# Reading the interface between a nanobody and a streptococcal XRE protein

The target is a putative XRE-family transcriptional regulator from Streptococcus, or possibly one domain of it.

Target sequence: MALDQFVAERIQTLRKDFHLTQEQLAEAAGLDVSSIAKIERGERSNIKVNTLEKIVDAFGLSMSTFFQQHVHDKDENASNDLSFEKFQKTLLRLSPEKRKEYLKLFEAIVNVESMQY

Starting nanobody (VHH): DVQLVESGGGLVQPGGSLRLSCAASGFTFSSYNMGWFRQAPGKEREFIGGITRSYGNTYYAVSVKGRFTISRDNSKNTLYLQMNSLRPEDTAVYYCAAARDGFGLREESYDYWGQGTLVTVSS

Backbone model:
Amino acid sequence: MALDQFVAERIQTLRKDFHLTQEQLAEAAGLDVSSIAKIERGERSNIKVNTLEKIVDAFGLSMSTFFQQHVHDKDENASNDLSFEKFQKTLLRLSPEKRKEYLKLFEAIVNVESMQY
Amino acid sequence: DVQLVESGGGLVQPGGSLRLSCAASGFTFSSYNMGWFRQAPGKEREFIGGITRSYGNTYYAVSVKGRFTISRDNSKNTLYLQMNSLRPEDTAVYYCAAARDGFGLREESYDYWGQGTLVTVSS
């Protein structure tokens, strides 16, 4: 998937998830309404980095998280674990030392089960 | 350790105003999106509004838009909720919440929660 197509689809999906109109998102990002509509339709081939940053911040996301779906878009069925993002957030609440310990234990569990198949 | 502590709740007459504060500690406040939720007795906790970390964009539930104002002061690690034109329906326990990445209507989006402060709107 081309990057501009991913960006367009990701913005539309997030906007609908937040129950925002294109006008409301444009206002939050400091853009005119036609800019959001053109981006979502793929009619804008060049999005400035600062423009994307404002849009992504309107959802409270990091740029890393915004693009994380791009990596998984083509992993049909293989990337559909139900609670991975929730589990990741839970681990990040732990101290770094506890998080490291738990990850070692989970890796060991996963490796044992994988070897049994 | 992370704490969010709400204050400023109390009893107020309809039409009155209250300002809630949420004091944060144990994390980099300026790196978190912040939200306000409320829960009336016997009801589910509902999102009432939020503010983003980088540009300070604010969002409000329809039920409070125009009456409530969210602000933050990163130098004091404090989130505020100014509530005006209060109604009996606004009676609830009010919670602040923090999200490192993303936020929205759903409680699952938030990493840390306060213990809540009671607001009672009654004649």
């Amino acid at each position: 998937m081309a990057l501009d197509q991913f960006v367009a689809e990701r913005i539309q999906t997030l906007r609908k998830d937040f129950h925002l109109t294109q006008e409301q998102l444009a206002e939050a990002a400091g853009l005119d309404v036609s800019s959001i509509a053109k981006i979502e339709r793929g009619e804008r081939s060049n999005i400035k980095v600062n423009t994307l940053e404002k849009i992504v911040d309107a959802f409270g996301l990091s740029m890393s998280t915004f693009f994380q779906q791009h990596v998984h878009d083509k992993d049909e069925n293989a990337s559909n674990d139900l609670s991975f993002e929730k589990f990741q957030k839970t681990l990040l609440r732990l101290s770094p030392e506890k998080r490291k310990e738990y990850l070692k234990l989970f890796e060991a569990i996963v490796n044992v089960e994988s070897m049994q198949y | 350790d992370v704490q969010l502590v709400e204050s400023g709740g109390g009893l107020v007459q309809p039409g009155g105003s209250l300002r809630l504060s949420c004091a944060a500690s144990g994390f980099t406040f300026s790196s978190y999106n912040m939200g306000w939720f409320r829960q009336a007795p016997g009801k589910e906790r509902e999102f009432i509004g939020g503010i983003t970390r980088s540009y300070g964009n604010t969002y409000y539930a329809v039920s409070v838009k125009g009456r409530f104002t969210i602000s933050r002061d990163n130098s004091k690690n404090t989130l505020y909720l100014q509530m005006n034109s209060l109604r009996p329906e606004d009676t609830a326990v009010y919670y602040c919440a923090a999200a490192r990445d993303g936020f929205g209507l759903r409680e699952e989006s938030y990493d840390y929660w306060g213990q809540g402060t009671l607001v009672t709107v009654s004649s």

Numbering is sequential along each chain and follows no antibody scheme. The target site includes helical residues A28, E53, K54 and D57 to F59, and the loop from G60 to S62. Structures and outcomes alike are computed rather than measured, each effect coming from a comparison of predicted interfaces. Each mutant is compared with its parent, the best design so far, and only an improvement is carried forward.

## 1. R53Q/S109R

In a word, the prediction for R53Q/S109R is worse. In the parent, CDR2 residue R53 hydrogen-bonds to the backbone of target G60 and L61, while S109 in CDR3 makes no stable contact. Glutamine may be too short to replace arginine, but the mutant cannot be placed reliably.

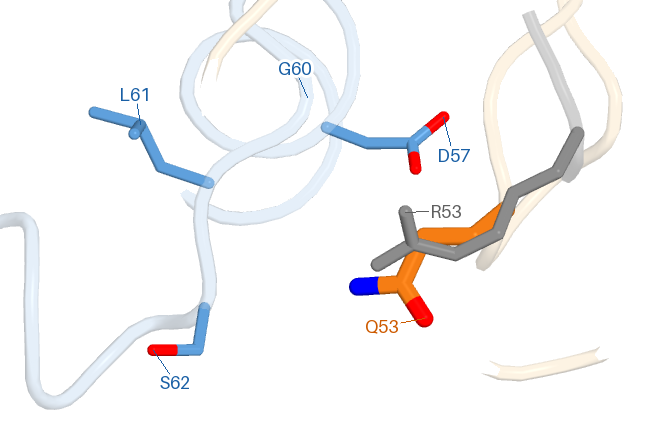
R53Q near target G60 and L61, with the old side chain gray, the new one orange and target residues blue. Each close-up shows one of several predicted models, with close polar atoms joined by dashes; only those that persist from model to model count as bonds in the text.

## 2. T52H/Y55H

T52H/Y55H presumably makes the binder inferior to the parent. Both original CDR2 residues hydrogen-bond to target D57, and Y55 also lies against target E53 and K54. Histidine may crowd position 52 or cover less surface at 55, though the new contacts are uncertain.

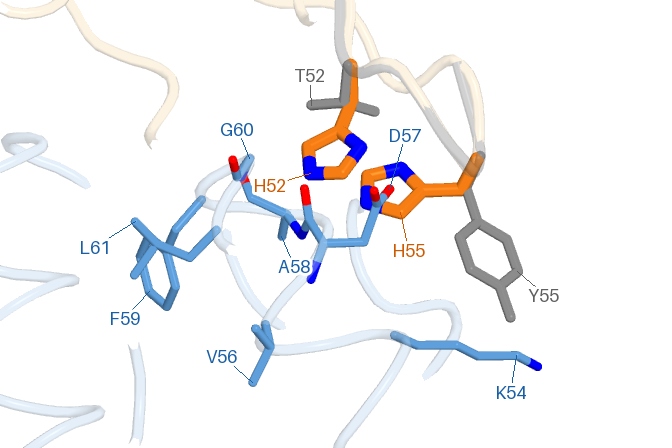
T52H/Y55H overlaid on the parent's pose, near target K54, D57 and A58.

## 3. N33D/R53N

The expected effect of N33D/R53N on affinity is detrimental. Binder N33, in CDR1, and R53 both hydrogen-bond to the backbone of target G60. No dependable pose emerges, perhaps because aspartate lacks a side-chain donor and asparagine lacks arginine's reach.

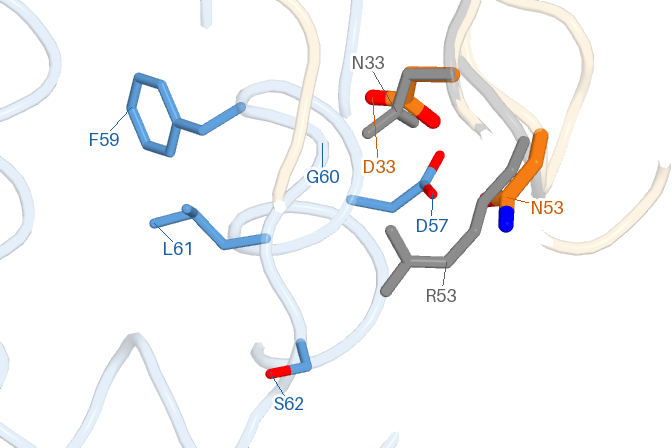
N33D/R53N overlaid on the parent's pose, near target G60 and L61.

## 4. N33T/S54P

As modeled, N33T/S54P appears to impair binding. Binder N33 meets target G60, and S54 hydrogen-bonds to target D57 through both backbone and side chain. The mutant's placement is unclear, but proline has neither the amide hydrogen nor the hydroxyl for such bonds.

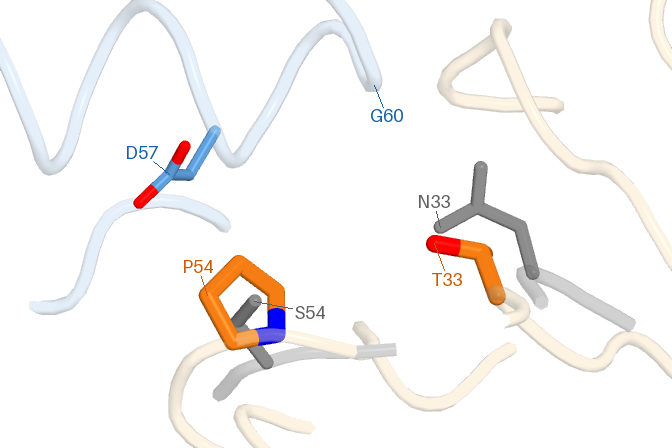
N33T/S54P beside target D57 and G60.

## 5. Y55R/F103Y

If I had to sum up the prediction for Y55R/F103Y, it would be neutral. Binder residue 55 trades target E53, K54 and D57 for a hydrogen bond to the A29 backbone, and binder T52 loses target D57. In CDR3, F103 rests on target F59 and G60, whereas tyrosine only grazes F18 and F59. New packing of binder L105 against target F18 may compensate.

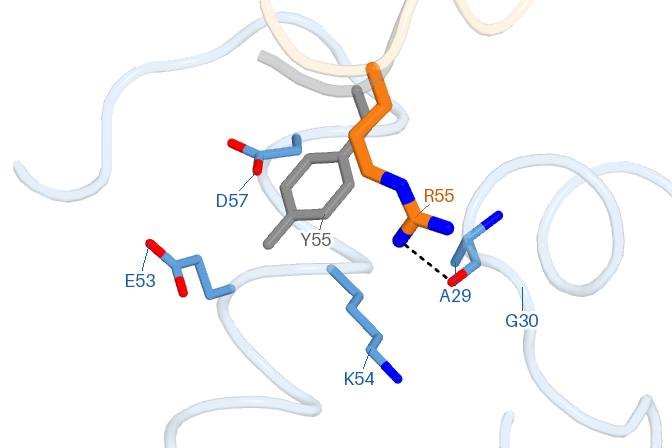
Y55R with target A29, E53, K54 and D57.

## 6. S54Y/G102D

For binding, S54Y/G102D is predicted to be inferior to the parent. Binder S54 bonds to target D57, and G102 pairs backbone to backbone with target G60. Larger side chains may obstruct these close approaches, although no trustworthy pose confirms this.

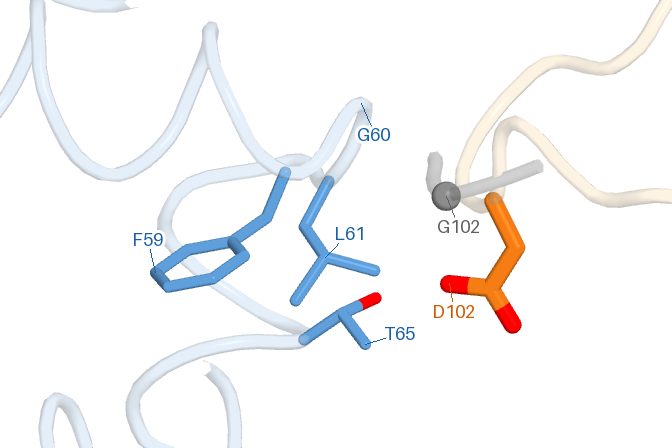
G102D near target F59, G60 and L61.

## 7. T52R/Y59L

The computed effect of T52R/Y59L on affinity is unfavorable. Binder Y59 lies against target L20 and A58 and hydrogen-bonds to the A58 backbone. Leucine lacks its hydroxyl, and arginine may not fit threonine's place beside target D57. The new arrangement is unresolved.

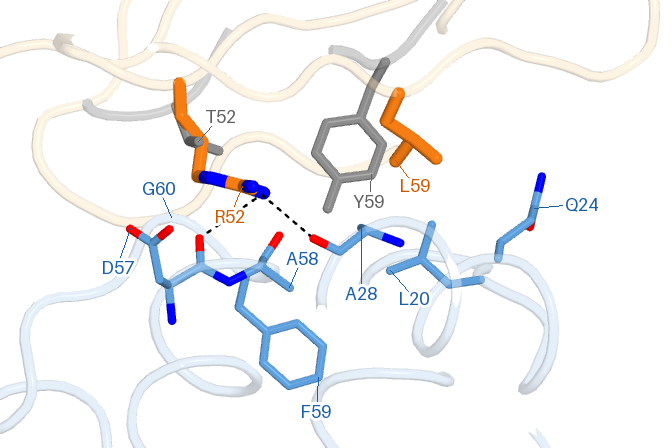
T52R/Y59L among target L20, D57 and A58.

## 8. T52G/N57L

Modeled here is T52G/N57L, which appears to leave binding about unchanged. Glycine gives up threonine's hold on target D57. Binder N57 hydrogen-bonds to the backbone of target A28, whereas leucine nestles against L20, A28 and F59. The pose shifts, and binder R53 gains a salt bridge to target D57, so gains plausibly balance losses.

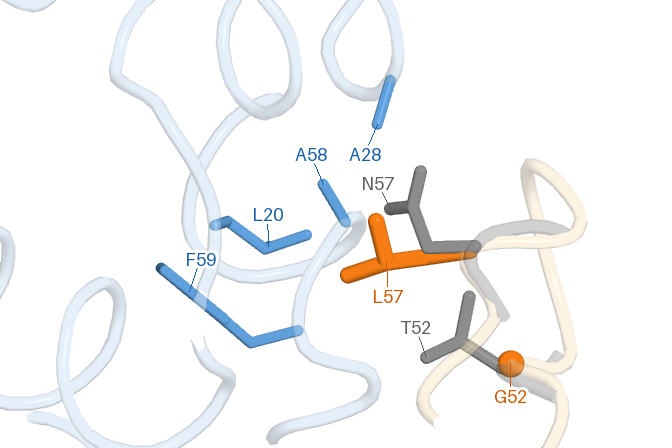
T52G/N57L near target L20, A28 and F59, with the parent overlaid on the new pose.

## 9. N57T/D101F

One word covers the prediction for N57T/D101F: worse. Binder N57 contacts target A28, while D101 in CDR3 hydrogen-bonds to target S62 and T65. A phenyl ring cannot make those bonds, a likely cost, though the mutant's contacts remain unknown.

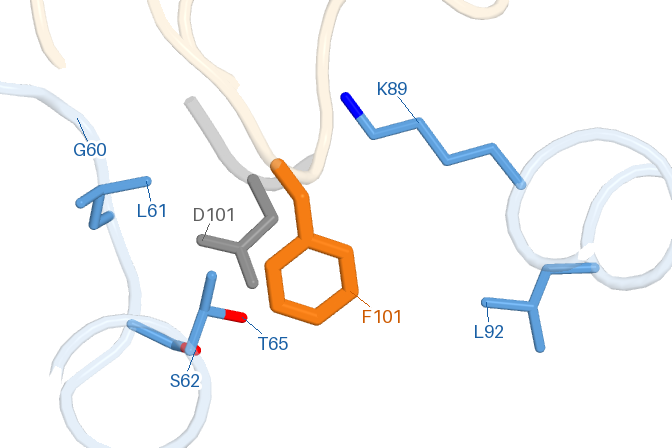
D101F overlaid on the parent's pose, near target L61, S62 and T65.

## 10. N57D/S109T

N57D/S109T is expected to bind less well than the parent. Binder S109 has no lasting contact, so suspicion falls on position 57, beside target A28. A carboxylate there might be repelled by the target's own D57, but no reliable pose tests this.

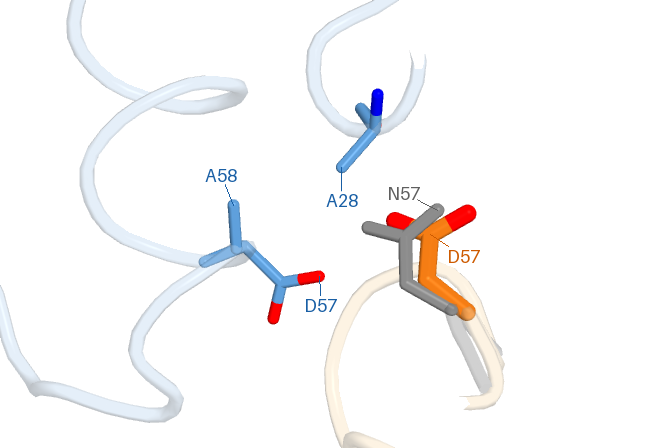
Binder N57D overlaid on the parent's pose, near target A28, D57 and A58.

## 11. T52R/D111W

Predicted effect on affinity of T52R/D111W: detrimental. Binder D111, in CDR3, has no consistent target partner, while T52 bonds to target D57. Arginine at 52 again accompanies an uncertain pose, suggesting crowding without isolating it.

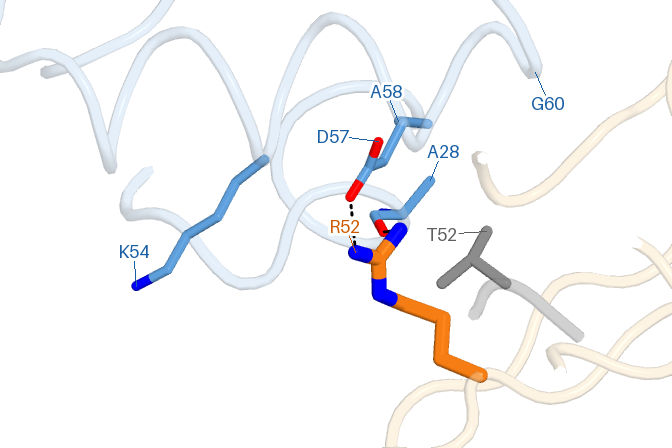
T52R near target K54, D57 and A58.

## 12. T52G/S54H

In the model, T52G/S54H appears to weaken binding. Both binder hydroxyls that bond to target D57 disappear, and no clear pose remains. Since T52G is tolerated alongside N57L, the difference may lie in the histidine or in the absence of leucine's packing.

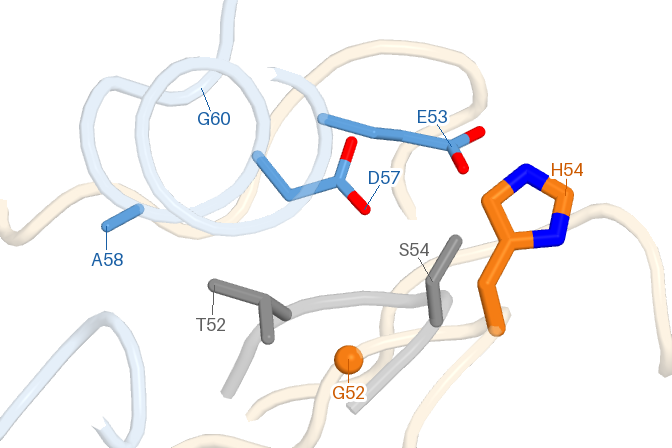
T52G/S54H near target E53, D57 and A58.

## 13. N57I/E108F

Summed up in a word, the prediction for N57I/E108F is better. Isoleucine exchanges asparagine's hydrogen bond for nonpolar contact with target F18, L20, A28 and A58. In CDR3, E108 has no stable partner, whereas F108 lies against target E85, K86 and K89, its backbone bonding to R93.

The pose shifts: binder T52 moves from target D57 to F59, and binder R53 forms a salt bridge with target D57. Added packing at either substituted position could explain the gain. This mutant becomes the parent.

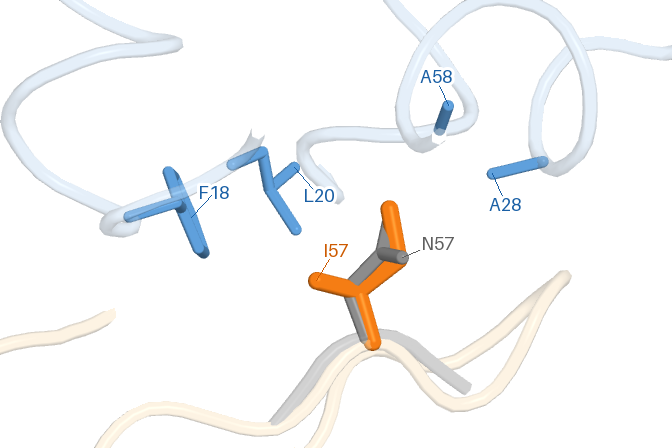
N57I among target F18, L20, A28 and A58, with the previous parent overlaid on the new pose.

## 14. T52G/F103I

T52G/F103I presumably leaves the binder inferior to its new parent. There, binder T52 touches target F18 and F59, and binder F103 also leans on F18. Shrinking both may strip this aromatic patch of cover, though the mutant's position is uncertain.

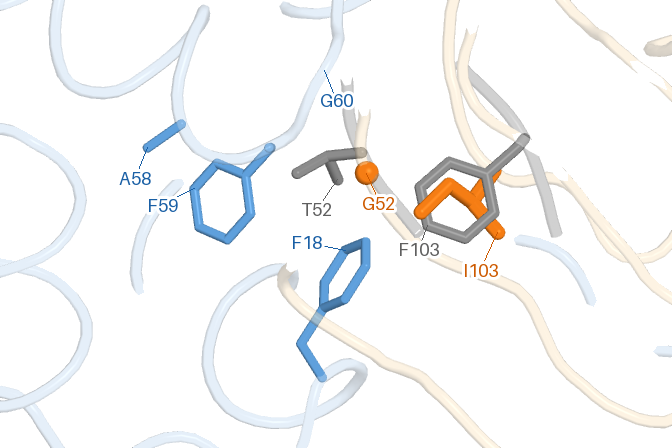
T52G/F103I near target F18 and F59.

## 15. G104P/F108S

The expected effect of G104P/F108S on affinity is strongly beneficial. Binder G104 has no steady partner, and proline only brushes target A58 to G60. Serine surrenders phenylalanine's packing and scarcely reaches target K89. These contacts alone do not explain the gain.

However, the pose shifts, restoring hydrogen bonds from binder T52 and the S54 backbone to target D57 as the R53 salt bridge goes. Proline may stiffen CDR3 in a useful shape, but neither substitution is tested alone. Both are carried forward.

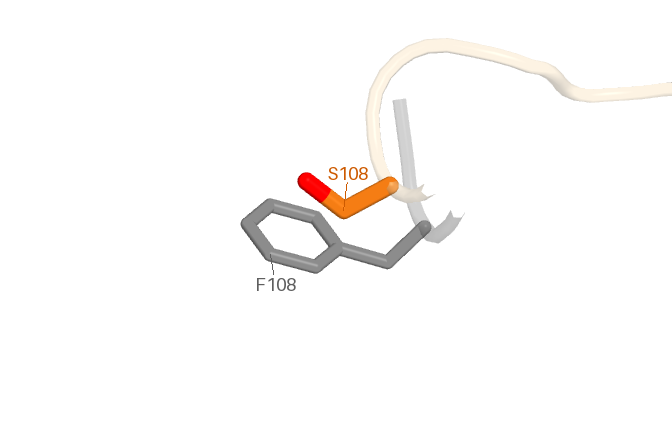
F108S, with the previous parent overlaid on the new pose and no target residue close enough to draw.

## 16. I57N/F103L

As modeled, I57N/F103L appears to impair binding severely. Binder I57 sits against target A28, D57 and A58. Binder F103 covers target F18, L20 and F59 and shares a backbone hydrogen bond with F59. A polar residue at 57 and a smaller one at 103 probably erode this packing, and no convincing pose results.

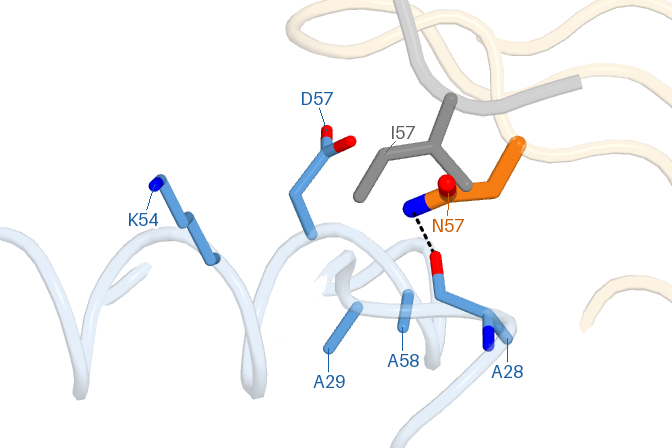
Binder I57N near target A28, D57 and A58.

## 17. R53I/Y59I

Put briefly, the prediction for R53I/Y59I is far worse. Binder R53 and Y59 hydrogen-bond to the target backbone at L61 and A58, respectively. Isoleucine side chains can replace neither bond, which may be why the mutant finds no definite placement.

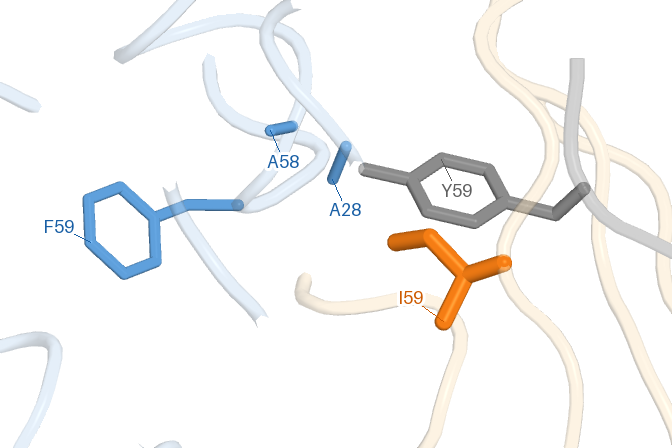
Y59I beside target A28, A58 and F59.

## 18. Y55H/F103V

In predicted binding, Y55H/F103V is far inferior to the parent. Histidine leaves tyrosine's place along target E53, K54 and D57 for A28. Valine loses target F18, L20 and F59 and merely skims L61. The pose shifts, and binder T52 and S54 lose hydrogen bonds to target D57, suggesting that the damage spreads beyond the substituted positions.

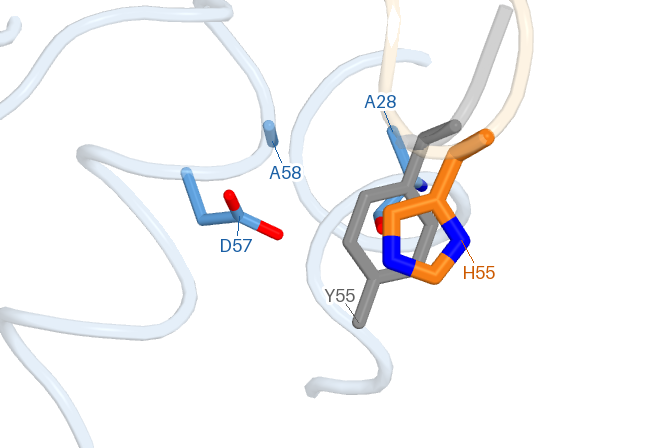
Y55H near target A28, D57 and A58, with the parent overlaid on the new pose.

## What the target wants

The best design is mutant 15, which carries N57I/G104P/E108S relative to the start. It ranks far above the start, and its interface is predicted with moderate confidence.

Final sequence: DVQLVESGGGLVQPGGSLRLSCAASGFTFSSYNMGWFRQAPGKEREFIGGITRSYGITYYAVSVKGRFTISRDNSKNTLYLQMNSLRPEDTAVYYCAAARDGFPLRESSYDYWGQGTLVTVSS

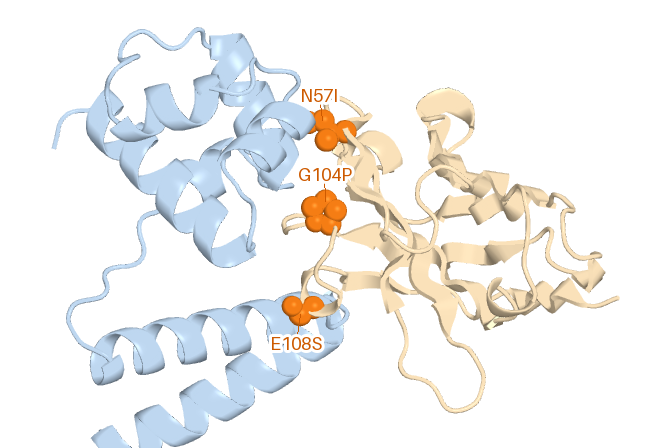
The final complex, with the target pale blue, the binder pale orange and side chains that differ from the start as orange spheres.

The predictions favor a binder that meets target D57 with small hydroxyl residues, T52 and S54, and lays Y55 along the same helix. They also favor hydrogen bonds to the target backbone between A58 and S62, supplied by binder N33, R53, Y59, D101 and G102, with D101 also engaging the hydroxyls of target S62 and T65.

Beside this polar network, the preferred design uses nonpolar side chains: binder I57 against target A28 and A58, and aromatic F103 against target F18, L20 and F59. Binder R106 adds a salt bridge to target D17. P104 and S108 are favored as a pair in CDR3, despite little direct contact.

Because substitutions come in pairs, the warnings are tentative. The predictions argue against bulky residues at binder positions 52, 54 and 102, proline at 54, replacing R53, removing the polar groups at 59 or 101, negative charge at 57, and aliphatic replacements for F103.